# Nanobody design review: a Cytophaga DUF6686 family protein

The target is a DUF6686 family protein from Cytophaga.

Target sequence: MSEFCSINILCESPNGKIYTCDSCAEKVVFCYKNITQSMCKKYFNKFSKNVFNLNPKAFFKDFPFEKRIHIRTEWNALFYSFTKKEILEIQILLKQADFKLNLFDRYALYLN

Starting nanobody, numbered sequentially along the chain: EVQLVESGGGLVQAGGSLRLSCVASGITLSELFLAWYRQPPGNERDWVATIADEFTFYADSVKGRFTVSRDNAKNTLYLQMNSLEPEDTATYYCWDLNRNIWGQGTLVTVSS

The two are predicted to dock like this:
Amino acid sequence: MSEFCSINILCESPNGKIYTCDSCAEKVVFCYKNITQSMCKKYFNKFSKNVFNLNPKAFFKDFPFEKRIHIRTEWNALFYSFTKKEILEIQILLKQADFKLNLFDRYALYLN
Amino acid sequence: EVQLVESGGGLVQAGGSLRLSCVASGITLSELFLAWYRQPPGNERDWVATIADEFTFYADSVKGRFTVSRDNAKNTLYLQMNSLEPEDTATYYCWDLNRNIWGQGTLVTVSS
Repeated sequence: MSEFCSINILCESPNGKIYTCDSCAEKVVFCYKNITQSMCKKYFNKFSKNVFNLNPKAFFKDFPFEKRIHIRTEWNALFYSFTKKEILEIQILLKQADFKLNLFDRYALYLN
Repeated sequence: EVQLVESGGGLVQAGGSLRLSCVASGITLSELFLAWYRQPPGNERDWVATIADEFTFYADSVKGRFTVSRDNAKNTLYLQMNSLEPEDTATYYCWDLNRNIWGQGTLVTVSS
């Protein structure tokens, strides 16, 4: 039996989109260019924090011959590799998604 | 202390133009990751545009009509808004994505 998942788009950018699915609790789908990764919410928070902690401007100033920053994935042998422009766009996406997800969490914590 | 102050909002007819300013104090503009957000009446804040290092990014809804720019000597971020539509009615905020610091906002009202 096929089920439709109602998609809740958290944010979009020229090359990316982050969304949740109502029937897929605890899942956040990260889309950027040719990457689509379904993440549990715990891992999404860890991934977001790791990307937020990047300083692309300082990185490329300190390593001027590098073209890309490599980001760890859930798999030890797999890295995502992004340019400065791509990291900046992804940081925008993640901040907006984090803001919308944390609005729910903050409201829930307030009731407690 | 880092502070962001928006100005330039007002009432404008559909098809008109406005330029918003966000003046930063307590930190150099080049050290900020600033974005324009807007909050339409009764809705959540949505991303509008970002200038990050040498790159600019725009939400699809404003692309081609709005231009983000900065003047480092004046420590000011600008949002030039052209071809305004009633749907652009909102309180406009500048936001430092890294420090989660918001300005107080400036109201833009676009009438038919």

All structures and outcomes here are computed predictions rather than measurements, and real binding may differ.

## The CDR1 edge

S30Y is predicted to destabilize the complex with the target. The binder's Ser30, in CDR1, has no consistent partner, and the much larger tyrosine only grazes target Lys57. The ring seems to gain little for its bulk, although the contacts do not explain why it does harm. The starting sequence remains the working design.

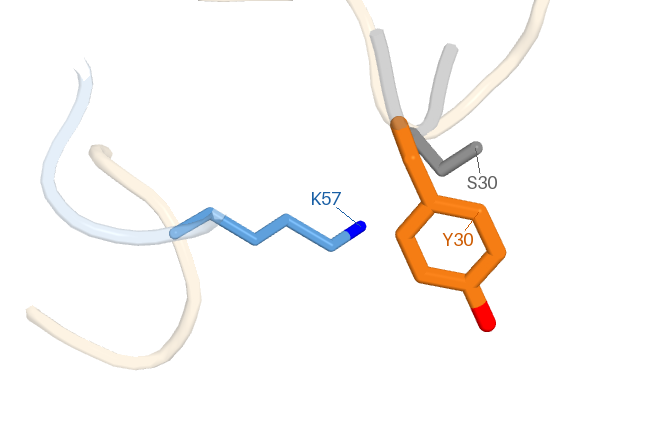
S30Y beside target Lys57, with the old side chain in gray, the new one in orange and the target in blue. Throughout, dashed lines are the polar contacts of just the one model drawn; the description keeps to bonds found in a majority of the models.

## CDR2 and the helical face from target Lys84 to Ile92

Following A52G, the binder is expected to hold the target far less tightly. Its Ala52 rests against target Leu88, and with glycine there the binding mode becomes uncertain. Glycine removes a nonpolar methyl group and frees the backbone, either of which could unsettle CDR2. Alanine stays.

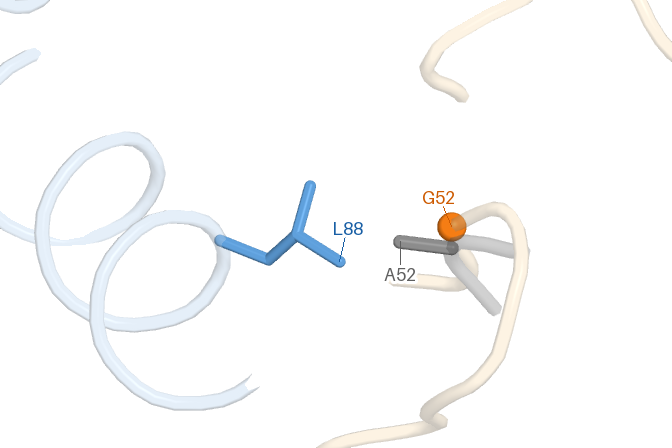
A52G laid onto the working design's pose, with target Leu88.

The predicted effect of T50A on binding is about neutral. Threonine and alanine at this binder position both touch target Ile92, which suggests that the hydroxyl is dispensable. Elsewhere, binder Arg45 comes against target Phe99 and binder Asp46 forms a hydrogen bond to target Gln96. These additions bring no clear advantage, and the substitution is not carried forward.

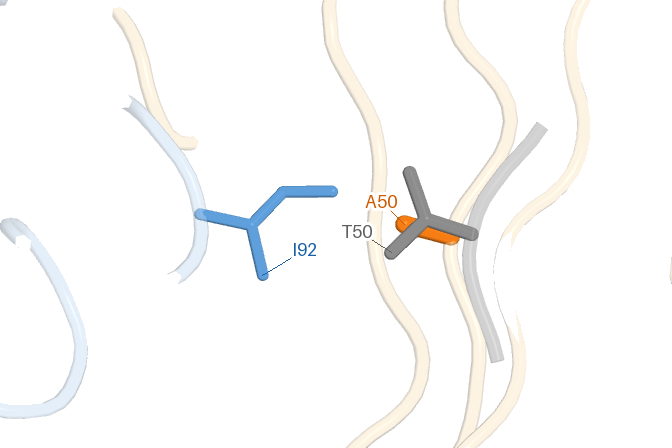
T50A next to target Ile92.

T50I makes the modelled complex less stable. Isoleucine keeps the contact with target Ile92, while binder Glu44 gains a salt bridge to target Lys100 and binder Trp47 a hydrogen bond to the backbone of target Glu12. The contacts alone do not account for the decline. Since alanine is tolerated, the site may have little room for anything larger than threonine, which is retained.

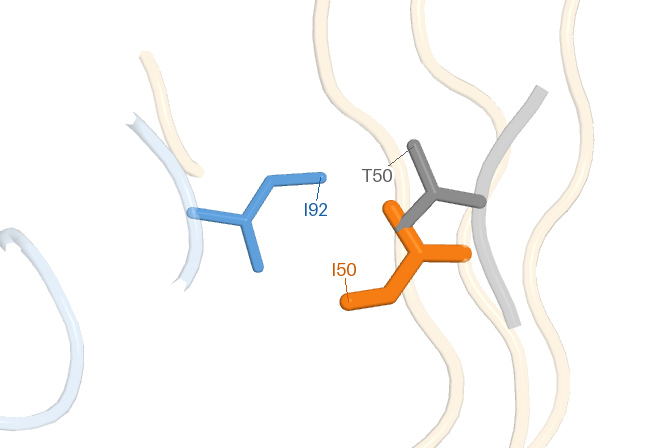
T50I next to target Ile92.

With E54W, the binder is predicted to bind much more weakly. Its Glu54 forms a salt bridge with target Lys84, whereas the tryptophan variant cannot be placed reliably on the target. Loss of the charge pair is a plausible cause, but this one substitution cannot separate it from the cost of fitting a bulky indole. The working design keeps glutamate.

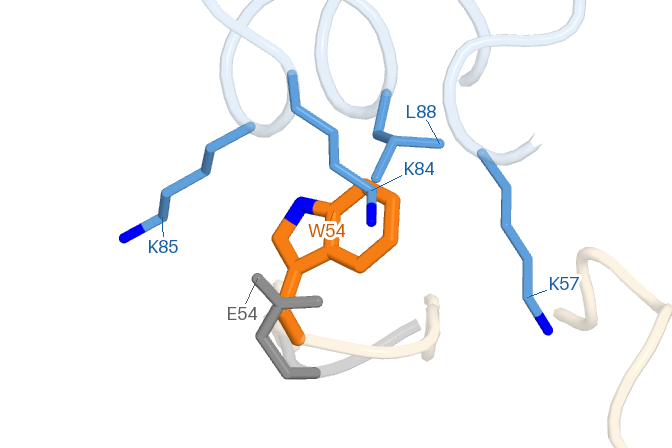
E54W laid onto the working design's pose, with target Lys57, Lys84, Lys85 and Leu88.

The computed effect of F55Q on binding is strongly detrimental. Binder Phe55 lies across target Lys84, Lys85 and Leu88, and glutamine leaves no dependable model of the complex. Lysine has a long hydrocarbon stem beneath its charge, so these residues can offer a largely nonpolar surface. A flexible, polar amide probably covers it poorly.

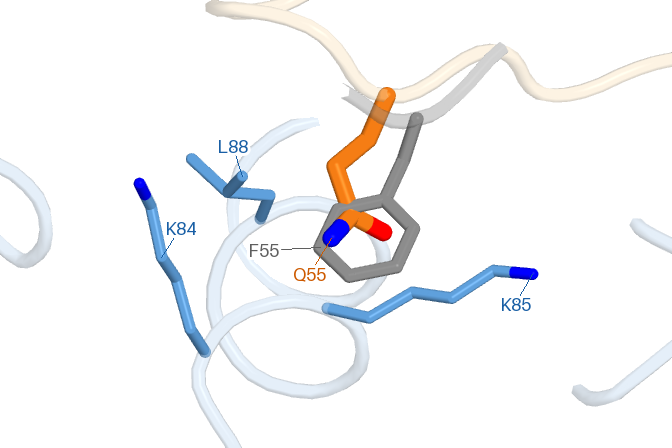
F55Q among target Lys84, Lys85 and Leu88.

F55E is predicted to destabilize the complex severely. Glutamate could in principle pair with target Lys84 or Lys85, yet no well-defined arrangement emerges to replace the ring's contacts. Complementary charge apparently cannot make up for lost packing at this position, and the binder keeps Phe55.

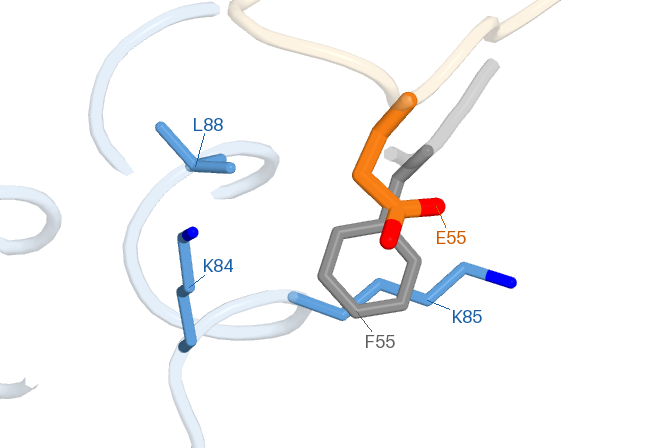
F55E among target Lys84, Lys85 and Leu88.

Following A52N, predicted binding is far weaker. Where the binder's alanine sat against target Leu88, asparagine brings a larger, polar group, and the docking becomes unreliable. Taken with the glycine variant, this suggests a close fit that suits a small nonpolar side chain. The working design is unchanged.

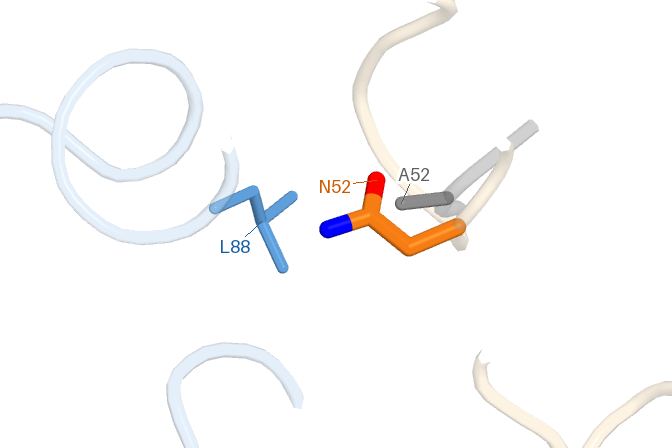
A52N laid onto the working design's pose, with target Leu88.

D53Q has a strongly unfavorable effect on modelled binding. Binder Asp53 pairs with target Lys84, as its neighbor Glu54 does, and the glutamine variant finds no convincing position on the target. Glutamine is both neutral and longer than aspartate, so charge or fit could be responsible.

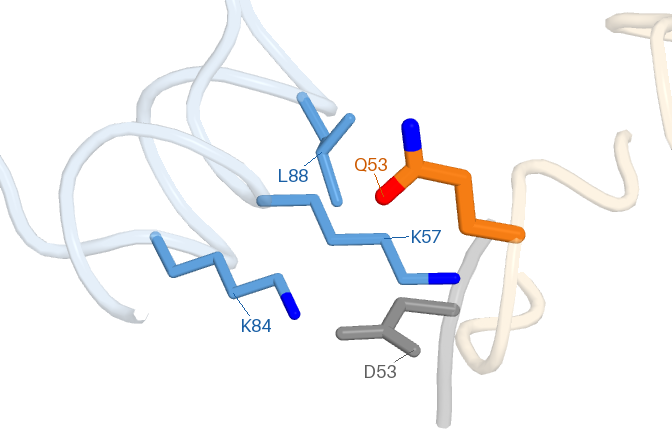
D53Q with target Lys57, Lys84 and Leu88.

D53T greatly destabilizes the predicted complex. Threonine is close to aspartate in size but cannot reproduce its salt bridge to target Lys84, and the binder's placement is again uncertain. Extra length therefore cannot explain both results. The missing charge is the likelier common cause, and aspartate stays.

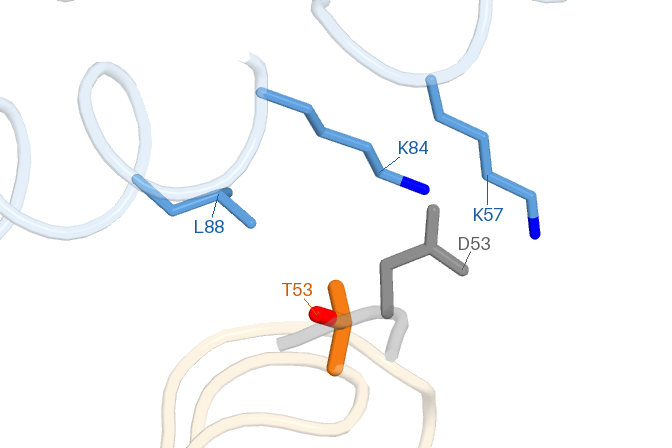
D53T with target Lys57, Lys84 and Leu88.

After F57Y, the binder is expected to bind less tightly. Its Phe57 spans target Lys85, Leu88, Glu89 and Ile92. Tyrosine adds a hydrogen bond to the backbone of target Lys85 but loses touch with Leu88. Satisfying the hydroxyl may draw the ring away from more valuable nonpolar packing, and phenylalanine is retained.

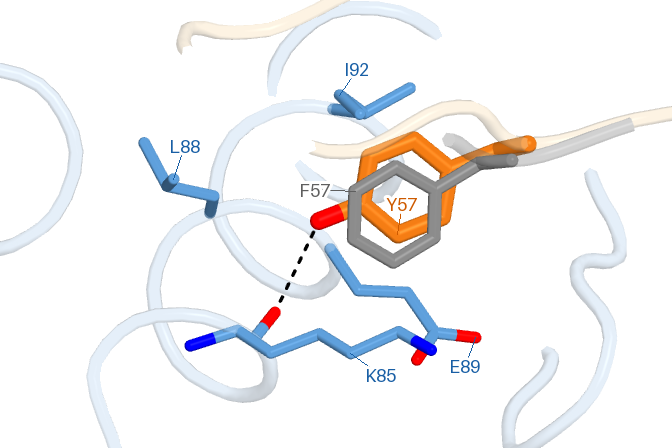
F57Y against target Lys85, Leu88, Glu89 and Ile92.

## CDR3 and the acidic tip of CDR2

The predicted effect of L97M on binding is favorable. In CDR3, binder Leu97 contacts target Ile92 and Lys95, and methionine keeps both while reaching Gln96 as well. Its longer, unbranched chain may follow the helical surface more easily. A salt bridge also appears between binder Glu44 and target Lys100, so the benefit need not be wholly local. L97M enters the working design.

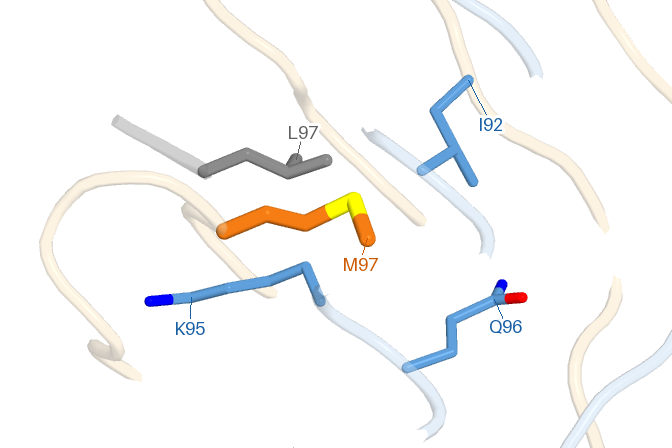
L97M against target Ile92, Lys95 and Gln96.

D53F, made on this updated design, is predicted to leave the complex far less stable. Phenylalanine gives up the salt bridge to target Lys84, and no trustworthy binding mode results. Although a ring suits nearby binder position 55, nonpolar bulk does not appear to replace the acid here. The substitution is dropped.

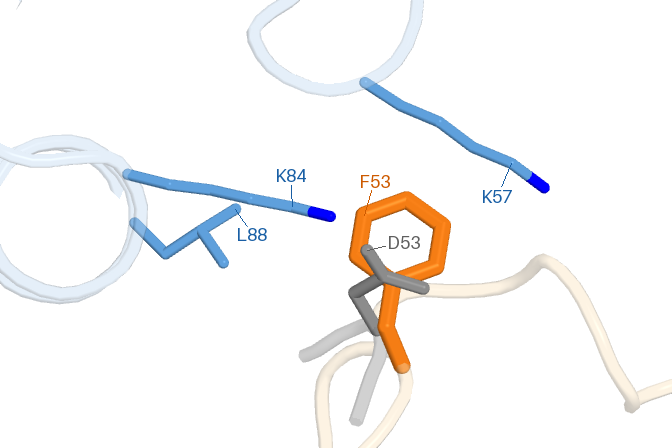
D53F with target Lys57, Lys84 and Leu88.

Following W95F, the binder is predicted to bind more tightly. In the working design its CDR3 residue Trp95 leans on target Phe99, while the smaller phenylalanine meets both target Lys95 and Phe99. The framework contacts change too. Binder Tyr37 trades a hydrogen bond with target Gln96 for packing against Phe99, binder Trp47 meets target Ile92, and binder Asp46 forms a salt bridge with target Lys100. A smaller ring may let this whole face settle more closely. W95F is carried forward with L97M.

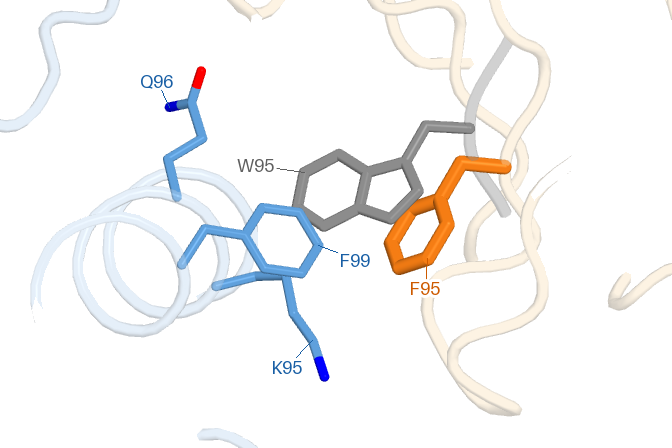
W95F with target Lys95, Gln96 and Phe99.

N98R has a favorable effect on computed binding. Binder Asn98 only brushes target Phe52, whereas arginine forms hydrogen bonds to that residue's backbone and to target Gln91. Its length and its guanidinium donors probably let it bridge partners beyond asparagine's reach. Meanwhile, binder Trp47 gains contact with target Pro14, and binder Asp46 loses its salt bridge to target Lys100. N98R joins the working design.

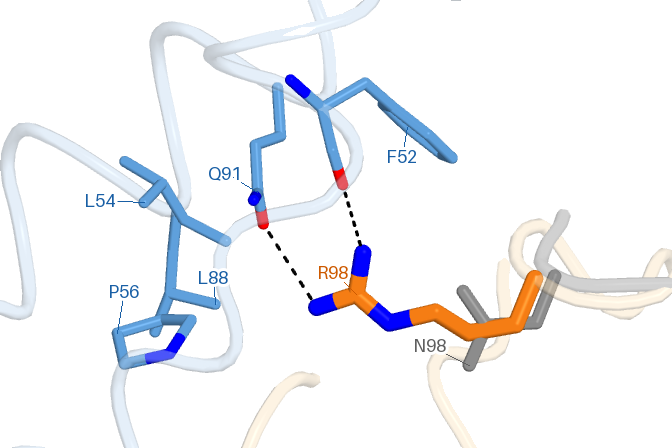
N98R with target Phe52, Leu54, Pro56, Leu88 and Gln91.

## CDR2 and CDR3 around target Leu88

F55Y leaves the predicted stability of the complex essentially unchanged. Tyrosine covers target Lys84, Lys85 and Leu88 as phenylalanine does, and its hydroxyl finds no new partner. Unlike at binder position 57, the ring's packing survives intact, which may be why the addition is tolerated. With no clear gain, the working design keeps phenylalanine.

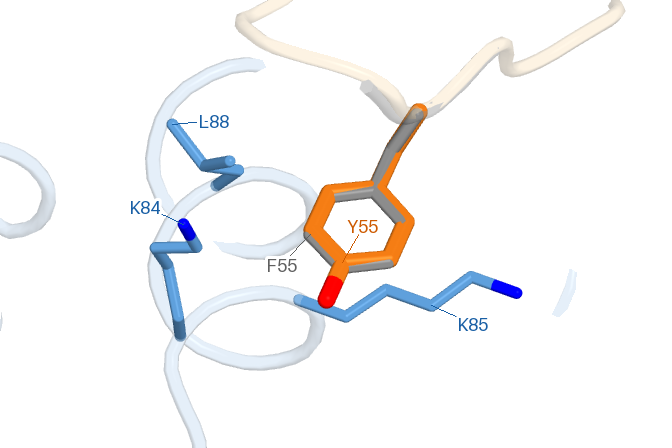
F55Y among target Lys84, Lys85 and Leu88.

With F55L, the binder is expected to bind far less tightly. Leucine reaches target Lys85 but no longer Lys84 or Leu88, and the adjacent binder Glu54 loses its salt bridge to target Lys84. At target Pro14, binder Asp60 takes over the contact from Trp47. Hydrophobicity alone seems insufficient: the variants at this position together point to a need for a broad aromatic ring. Leucine is not adopted.

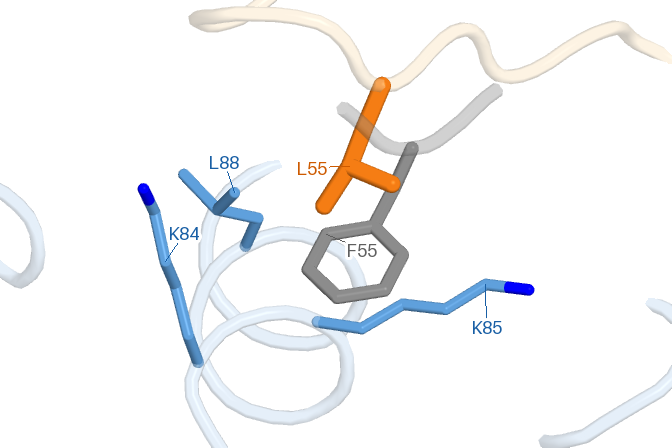
F55L among target Lys84, Lys85 and Leu88.

The modelled effect of R98G on binding is detrimental. Glycine gives up arginine's hydrogen bonds to target Phe52 and Gln91 and makes no lasting contact, while binder Trp47 leaves target Pro14. New salt bridges, from binder Asp46 to target Lys100 and from binder Asp53 to target Lys57, do not compensate. This supports a direct contribution from the arginine side chain, which stays.

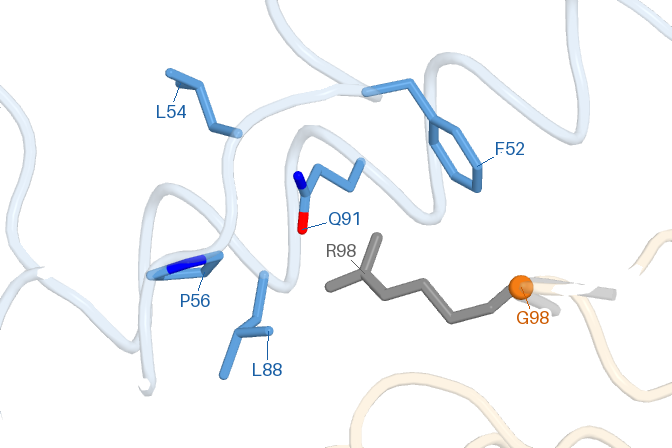
R98G with target Phe52, Leu54, Pro56, Leu88 and Gln91.

D53N is predicted to destabilize the complex greatly. In the working design, Asp53 touches target Lys57 and forms its salt bridge with target Lys84. Asparagine lies against target Lys57 and Leu88, but the bridge is gone and the binder shifts. Its Tyr37 and Phe95 come off target Phe99, and its Trp47 off target Pro14. Because asparagine nearly matches aspartate in shape, this is the clearest sign that the charge helps position the whole binder. Aspartate is retained.

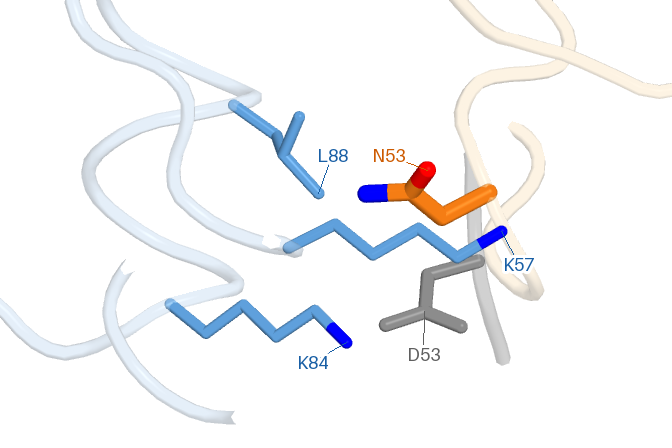
D53N with target Lys57, Lys84 and Leu88.

## The whole interface

The best design carries W95F/L97M/N98R. It is predicted to bind far better than the starting nanobody, and its interface is modelled with confidence.

Final sequence: EVQLVESGGGLVQAGGSLRLSCVASGITLSELFLAWYRQPPGNERDWVATIADEFTFYADSVKGRFTVSRDNAKNTLYLQMNSLEPEDTATYYCFDMRRNIWGQGTLVTVSS

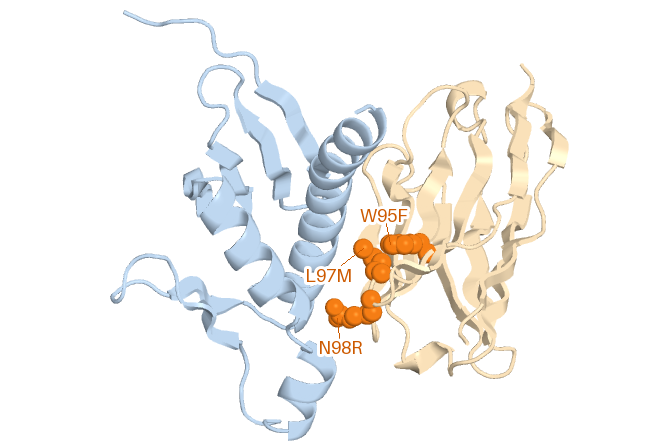
The final complex, with the target in pale blue, the binder in pale orange and the W95F/L97M/N98R side chains as orange spheres.

The predictions favor a binder that covers the target's helical surface from Lys84 to Lys100, with nonpolar side chains over Leu88, Ile92 and Phe99 and acids at both ends. In the binder's CDR2, that means Asp53 and Glu54 facing target Lys84, a small Ala52 against target Leu88, phenylalanine or tyrosine at 55, phenylalanine at 57, and threonine or alanine at 50.

The predicted gains come from the binder's CDR3: a compact aromatic Phe95 against target Lys95 and Phe99, a flexible Met97 over target Ile92 and Lys95, and a long hydrogen-bond donor, Arg98, reaching target Phe52 and Gln91. Binder Phe33, Tyr37, Trp47 and Trp102 supply further packing, binder Asn100 hydrogen-bonds to target Lys95, and binder Glu44 pairs with target Lys100, though none of these is tested by substitution.

The predictions argue most strongly against removing either CDR2 acid, replacing binder Ala52 with glycine or asparagine, or giving up the aromatic ring at binder position 55. Tyrosine at 30 or 57, isoleucine at 50 and glycine at 98 carry smaller but clear costs. An added hydrogen bond or salt bridge is not by itself a reason to keep a variant, since several gain one and are still predicted to bind less well.